A binder for this site on the YCII-related domain-containing protein faced a problem of mixed chemistry. The surface, spread over helices, strands and loops, set aromatic and aliphatic side chains among many acidic groups and a few arginines. Covering nonpolar atoms is generally favorable, whereas taking water away from neighboring charges has a cost.

The target sequence was: MTRYVFLMYDSEDWYNTADEHAIVDEFALHEQFMEAVRAAGADVVGGEALERSSAASTVRRGATGAGGSGSPEPLVTDGPFADTKEALGGFYVIDAPDLDVALRLARVCPAGTVEVRPVMQMPDDAG

The starting design, a minibinder of 74 residues, was: SRKLTEEEFKKVVKEAREVYEEVVRAYFETKSEGKKEKFKRILNKILLYAYTDEGREDITLEELREEFKKVVGE

Predicted structure:
């Protein structure tokens, strides 16, 4: 088993354009996803639904140079780090046999775009 | 935290769907943008309750139903 994060991105205007059937169907899509996870011998071990990107704050640590704020003091800005057409809306943490299984599950994960990222395995966690 | 059997999971999902659909109807019936935002948050909590062990540890479905009733009465 390897652990993956499924970073789930969506257009944030979906609720403005979705009808009642589409929002009800979203529940069914999550049900189908969970059934696929169980059928693959995988497991959902965590997850969160996030607030809209307008509720985000971004902090850049105080440093001079390319990676920093350009001053010794931290810079705090409103909004997400990236200004993209799709926003991070939530995530699942999935234990799956391998990446091939994880990618098959990501194809049925109910989001516009899913980034599948392996969780770093620490040497003493490899037991 | 204890894993659900397949039968327990199906029951959890069925009960959660009933509350979810009730909240969706209220979302489309209200003209209050403030209530719409609160209903969206409740819908997301119901999804986490149905599909994660952590969600079920954080809140019960009855607590979600009570949160819903509270927003309706605002």
């Amino acid at each position: 088993m390897t652990r993956y994060v499924f970073l789930m991105y969506d257009s944030e205007d979906w609720y403005n354009t979705a009808d009642e059937h589409a929002i009800v169907d979203e529940f069914a899509l999550h049900e189908q996803f969970m059934e696929a996870v169980r059928a693959a011998g995988a497991d959902v071990v965590g997850g969160e639904a996030l607030e809209r990107s307008s509720a985000a704050s971004t902090v850049r640590r105080g440093a001079t140079g390319a990676g920093g704020s350009g001053s010794p003091e931290p810079l705090v800005t409103d909004g997400p780090f990236a200004d993209t057409k799709e926003a991070l809306g939530g995530f699942y943490v999935i234990d799956a046999p391998d990446l091939d299984v994880a990618l098959r599950l990501a194809r049925v994960c109910p989001a516009g775009t899913v980034e599948v990222r392996p969780v770093m395995q620490m040497p003493d966690d490899a037991g | 935290s204890r894993k659900l059997t397949e039968e327990e999971f199906k029951k959890v999902v069925k009960e959660a769907r009933e509350v979810y659909e009730e909240v969706v109807r209220a979302y489309f019936e209200t003209k209050s943008e403030g209530k719409k935002e609160k209903f969206k948050r409740i819908l997301n909590k119901i999804l986490l309750y149905a599909y994660t062990d952590e969600g079920r540890e954080d809140i019960t479905l009855e607590e979600l139903r009570e949160e819903f009733k509270k927003v309706v009465g605002e």

All structures and effects described here were predicted, and none rests on a binding measurement. Each trial made one edit to the current lead, the best design up to that point. Residues of the target are labelled as such, and all others belong to the binder.

K3R, when placed in the starting design, left predicted binding where it was. The loop residue K3 formed a salt bridge with target D43. Arginine kept the bridge and added some packing against the same aspartate, so either positive side chain appeared to serve. K3 was retained.

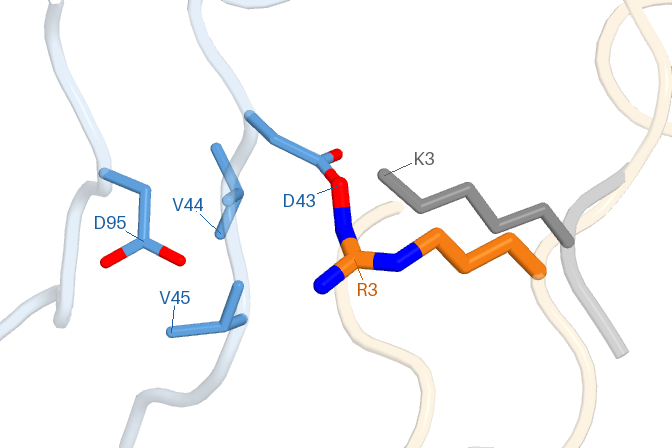
K3R near target D43, V44, V45 and D95, with the old side chain gray, the new one orange and target residues blue. Dashes in these pictures mark polar contacts in a single prediction; the text counts only contacts that most of the models share.

The predicted effect of N44L on affinity was detrimental. In helix 2, N44 rested against target A49. The leucine variant could not be placed reliably on the target, leaving no new contacts to interpret. A small polar side chain may have fitted this spot better than a branched hydrocarbon, and N44 stayed.

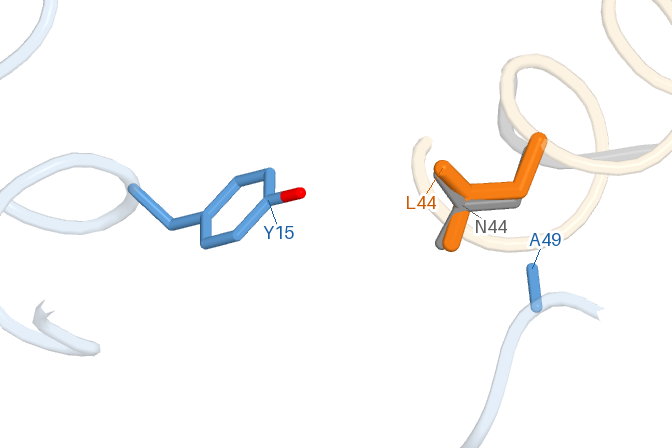
N44L with target Y15 and A49.

Compared with the current lead, L48V was computed to be equivalent. L48 in helix 2 lay against target E48, while the shorter valine met target A49. Elsewhere, Y27 gained a hydrogen bond to the backbone of target Y15, and Y51 lost one to that of target F27. These and other shifts may have offset one another, and leucine was kept.

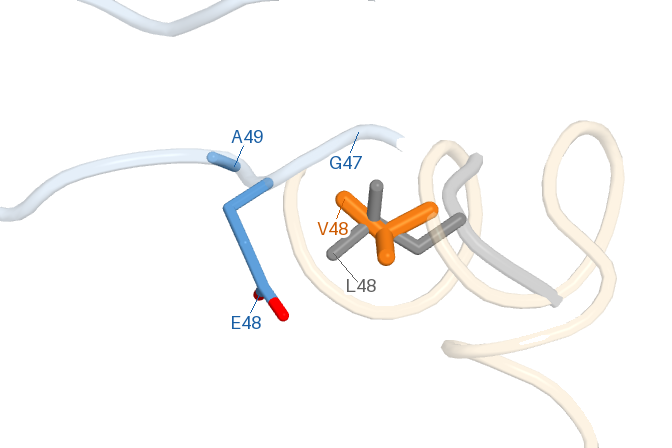
L48V beside target G47, E48 and A49.

For binding to the target, R41Y was predicted to be neutral. R41 in helix 2 packed against target E51 and formed a salt bridge with it, whereas tyrosine found no lasting partner. A new salt bridge between E6 and target R38 may have compensated. The edit was not carried forward.

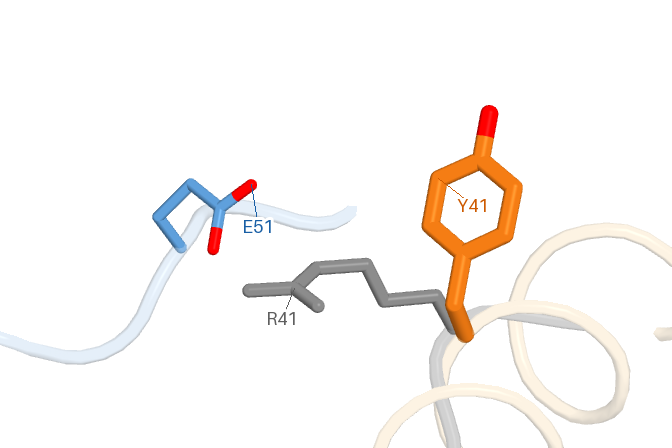
R41Y with target E51.

With V24Y, the binder was expected to hold the target less firmly. V24 in helix 1 nestled among target E20, I23 and V24, and the tyrosine variant had no dependable bound arrangement. A space suited to valine was probably too tight for a phenol ring, so valine remained.

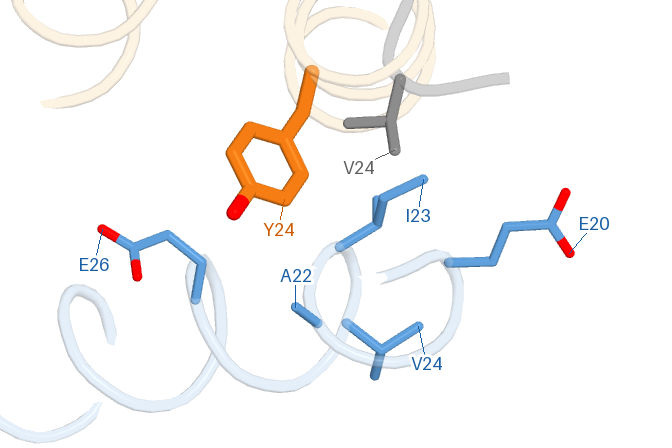
V24Y among target E20, A22, I23, V24 and E26.

Introducing V13Y into the current lead shifted predicted binding unfavorably. V13, also in helix 1, sat against target F27 and E31. Again the variant's position on the target was uncertain, so crowding by the larger ring was a plausible explanation only. The edit was dropped.

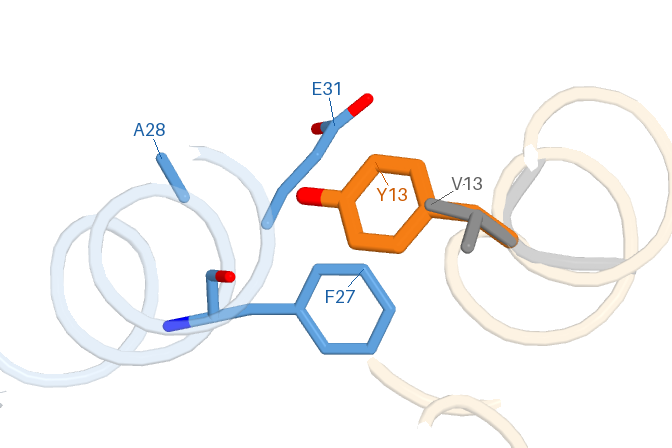
V13Y, with the variant laid onto the earlier design's pose, near target F27, A28 and E31.

No effect on affinity was expected from R41F. Like tyrosine, phenylalanine gave up the salt bridge to target E51 and made no persistent contact of its own. This time no new contact appeared elsewhere, which suggested that the bridge contributed little overall, as is common for ion pairs exposed to water. R41 stayed in place.

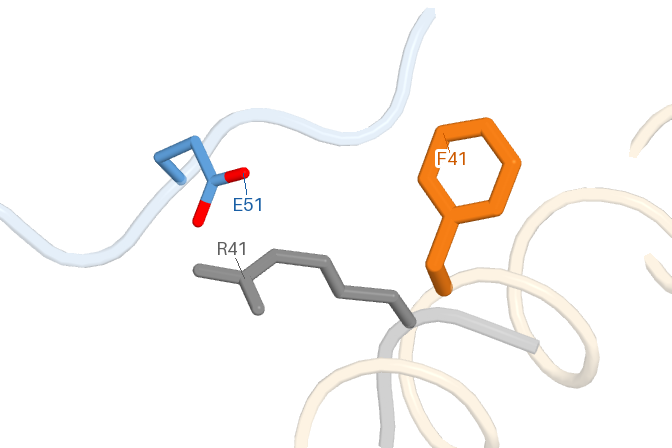
R41F with target E51.

Set against the current lead, I46V came out equivalent in predicted binding. Both side chains only grazed target F27 from helix 2, so the missing methyl group presumably mattered little to the interface. The starting design remained the current lead.

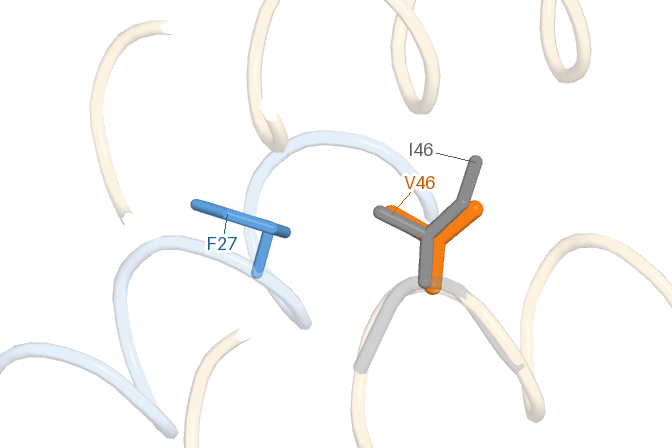
I46V near target F27.

For modelled binding, E54A was neutral. The loop residue E54 lay near target E48, another negative charge. Alanine removed that pairing without making a stable contact, and E21 lost its packing against target V24. Relief of the apparent repulsion brought no net benefit, and E54 was kept.

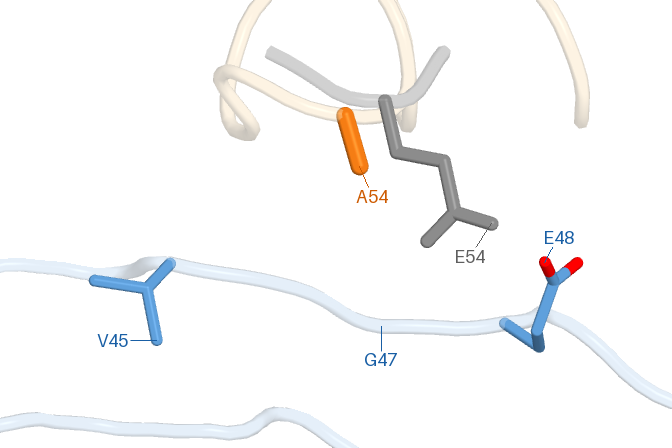
E54A with target V45, G47 and E48.

With D53R, the binder was predicted to hold the target more firmly. Neither side chain at this loop position made a sustained contact with the target, but the surrounding interface changed. E6 and E54 gained salt bridges to target R38, Y51 traded its contacts with target F27 for packing against target Y92, and N44 left target A49.

Replacing a negative charge with a positive one may have suited the acidic target or repositioned the loop, although direct contacts did not explain the gain. The D53R variant became the current lead.

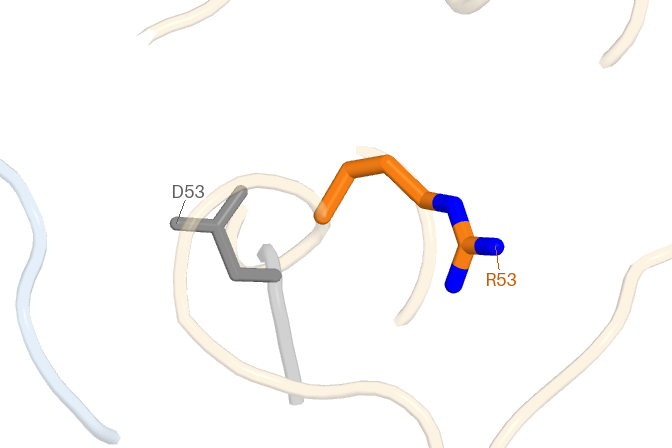
D53R, with no target residue close enough to be drawn.

E54R, added to the current lead, moved predicted binding in an unfavorable direction. In this background E54 formed a salt bridge with target R38, despite lying near target D43. Arginine held no steady contact, and two hydrogen bonds disappeared, from the L4 backbone to target R38 and from R56 to the backbone of target G47.

Alanine had been tolerated here, but before the bridge existed and without reversing the charge. The penalty therefore probably reflected the lost ion pair or an unsettled loop, and E54 was retained.

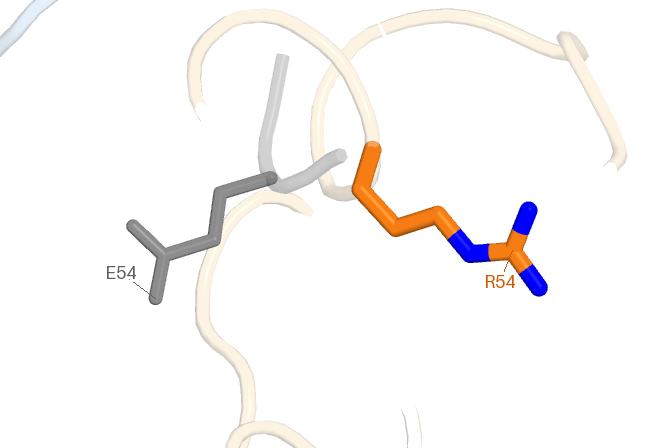
E54R, with the old binder laid onto the new pose and no target residue near enough to be drawn.

The computed effect of Y51F on affinity was beneficial. In the current lead, Y51 of helix 2 hydrogen-bonded to target H30 and packed against target H30, F33, M34 and Y92. Phenylalanine gave up that bond and the contact with target F33, but kept the other packing and reached target F27 and E31. A50 also met target F27, and N44 returned to target A49.

A buried hydroxyl must repay the cost of losing its water, and without one the ring may have settled more easily into this largely nonpolar patch. The current lead became D53R+Y51F.

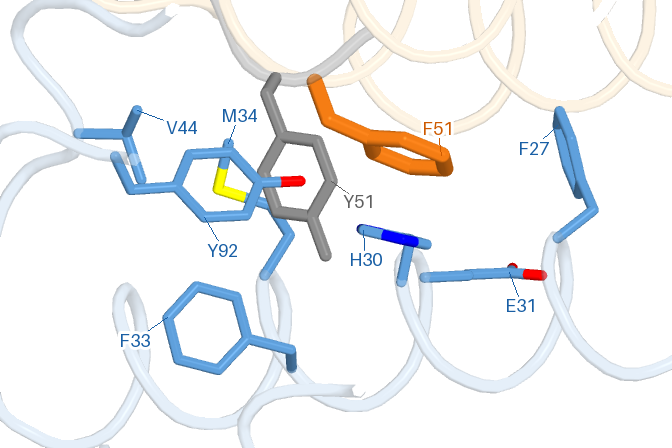
Y51F among target F27, H30, E31, F33, M34, V44 and Y92.

Relative to that design, F9R was predicted to be equivalent. F9 in helix 1 covered target M34 and R38. Arginine kept only the contact with target R38, placing like charges together, while L4 and E6 lost their polar links to that residue. The contacts did not explain why these losses were tolerated. F9 was kept.

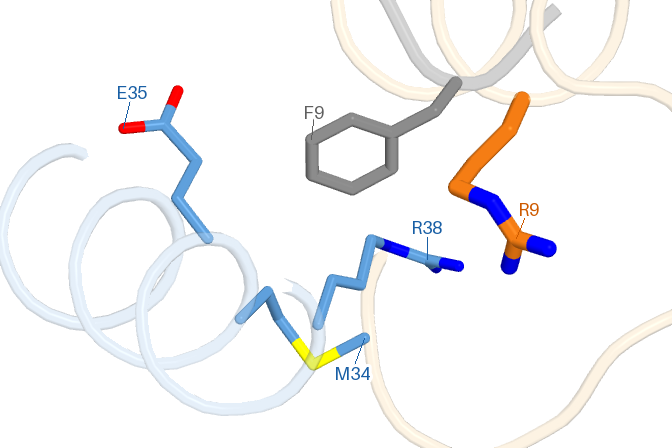
F9R beside target M34, E35 and R38.

For predicted binding to the target, K40R was beneficial. K40 in helix 2 leaned on target Y15, close to the positive charge of target R52. Arginine remained near that charge but packed against both residues. Y27 moved from target I23 to target Y15, and N44 again lost target A49.

The flat guanidinium group of arginine can stack against aromatic rings and even other arginines, which may have outweighed the repulsion. The current lead became D53R+Y51F+K40R.

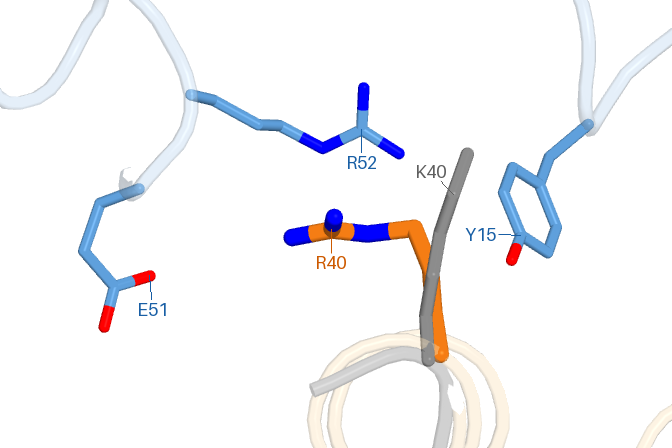
K40R with target Y15, E51 and R52.

With Y20F, the modelled binder held the target about as firmly. Y20 in helix 1 lay against target F27 and donated a hydrogen bond to the backbone of target I23. Phenylalanine packed against both, apparently making up for the lost bond. The edit was not adopted.

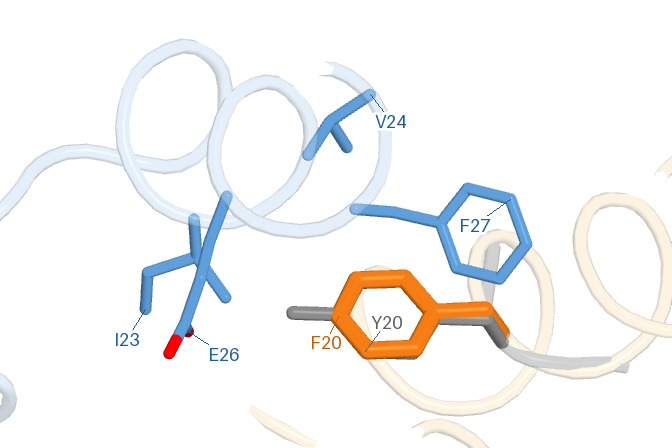
Y20F near target I23, V24, E26 and F27.

E37L, when placed in the current lead, left expected binding essentially unchanged. E37 in helix 2 formed a salt bridge with target R52, whereas leucine had no consistent partner. Packing elsewhere showed both gains and losses, including the separation of R40 from target R52. The bridge seemed dispensable, but leucine offered no advantage and E37 stayed.

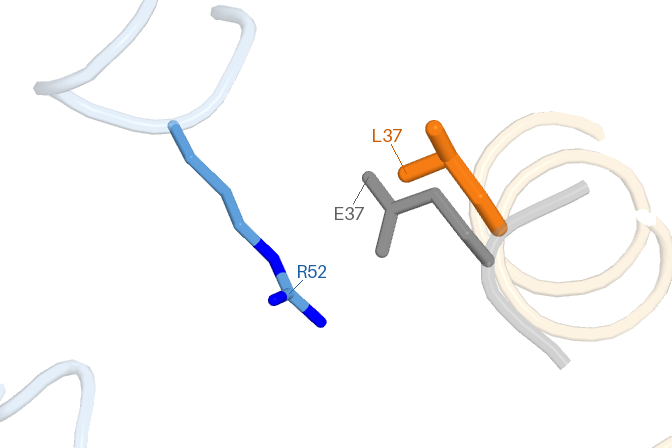
E37L with target R52.

The best design overall was D53R+Y51F+K40R, which was predicted to bind far better than the start and had a confidently modelled interface. Its sequence was: SRKLTEEEFKKVVKEAREVYEEVVRAYFETKSEGKKEKFRRILNKILLYAFTREGREDITLEELREEFKKVVGE

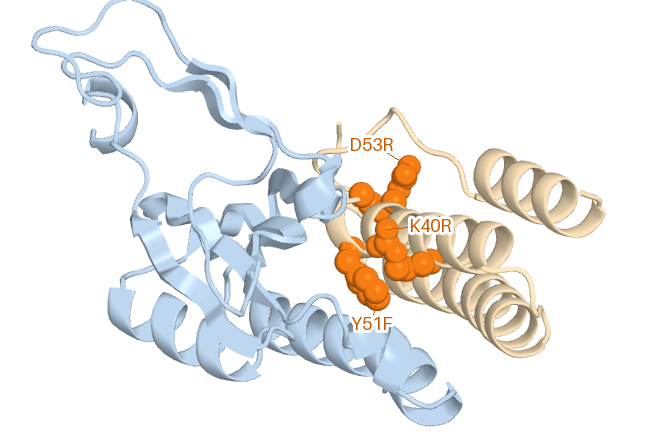
The final complex, with the target pale blue, the binder pale orange and the side chains that differ from the start as orange spheres.

Taken together, the predictions favored a closely fitted nonpolar core. V13, A16, Y20, L47, A50 and F51 gathered around target F27, while V24 and F28 covered target I23. Compact valine was preferred to tyrosine at positions 13 and 24, and phenylalanine to tyrosine at position 51, whereas position 20 accepted either ring.

Around that core, the predictions favored arginine at position 40, against target Y15 and R52, and arginine at loop position 53 together with glutamate at 54, the latter paired with target R38. The salt bridges from positions 37 and 41 could each be lost at little predicted cost. The changes to avoid were bulky rings in place of the two helix 1 valines, leucine at position 44, and charge reversal at position 54.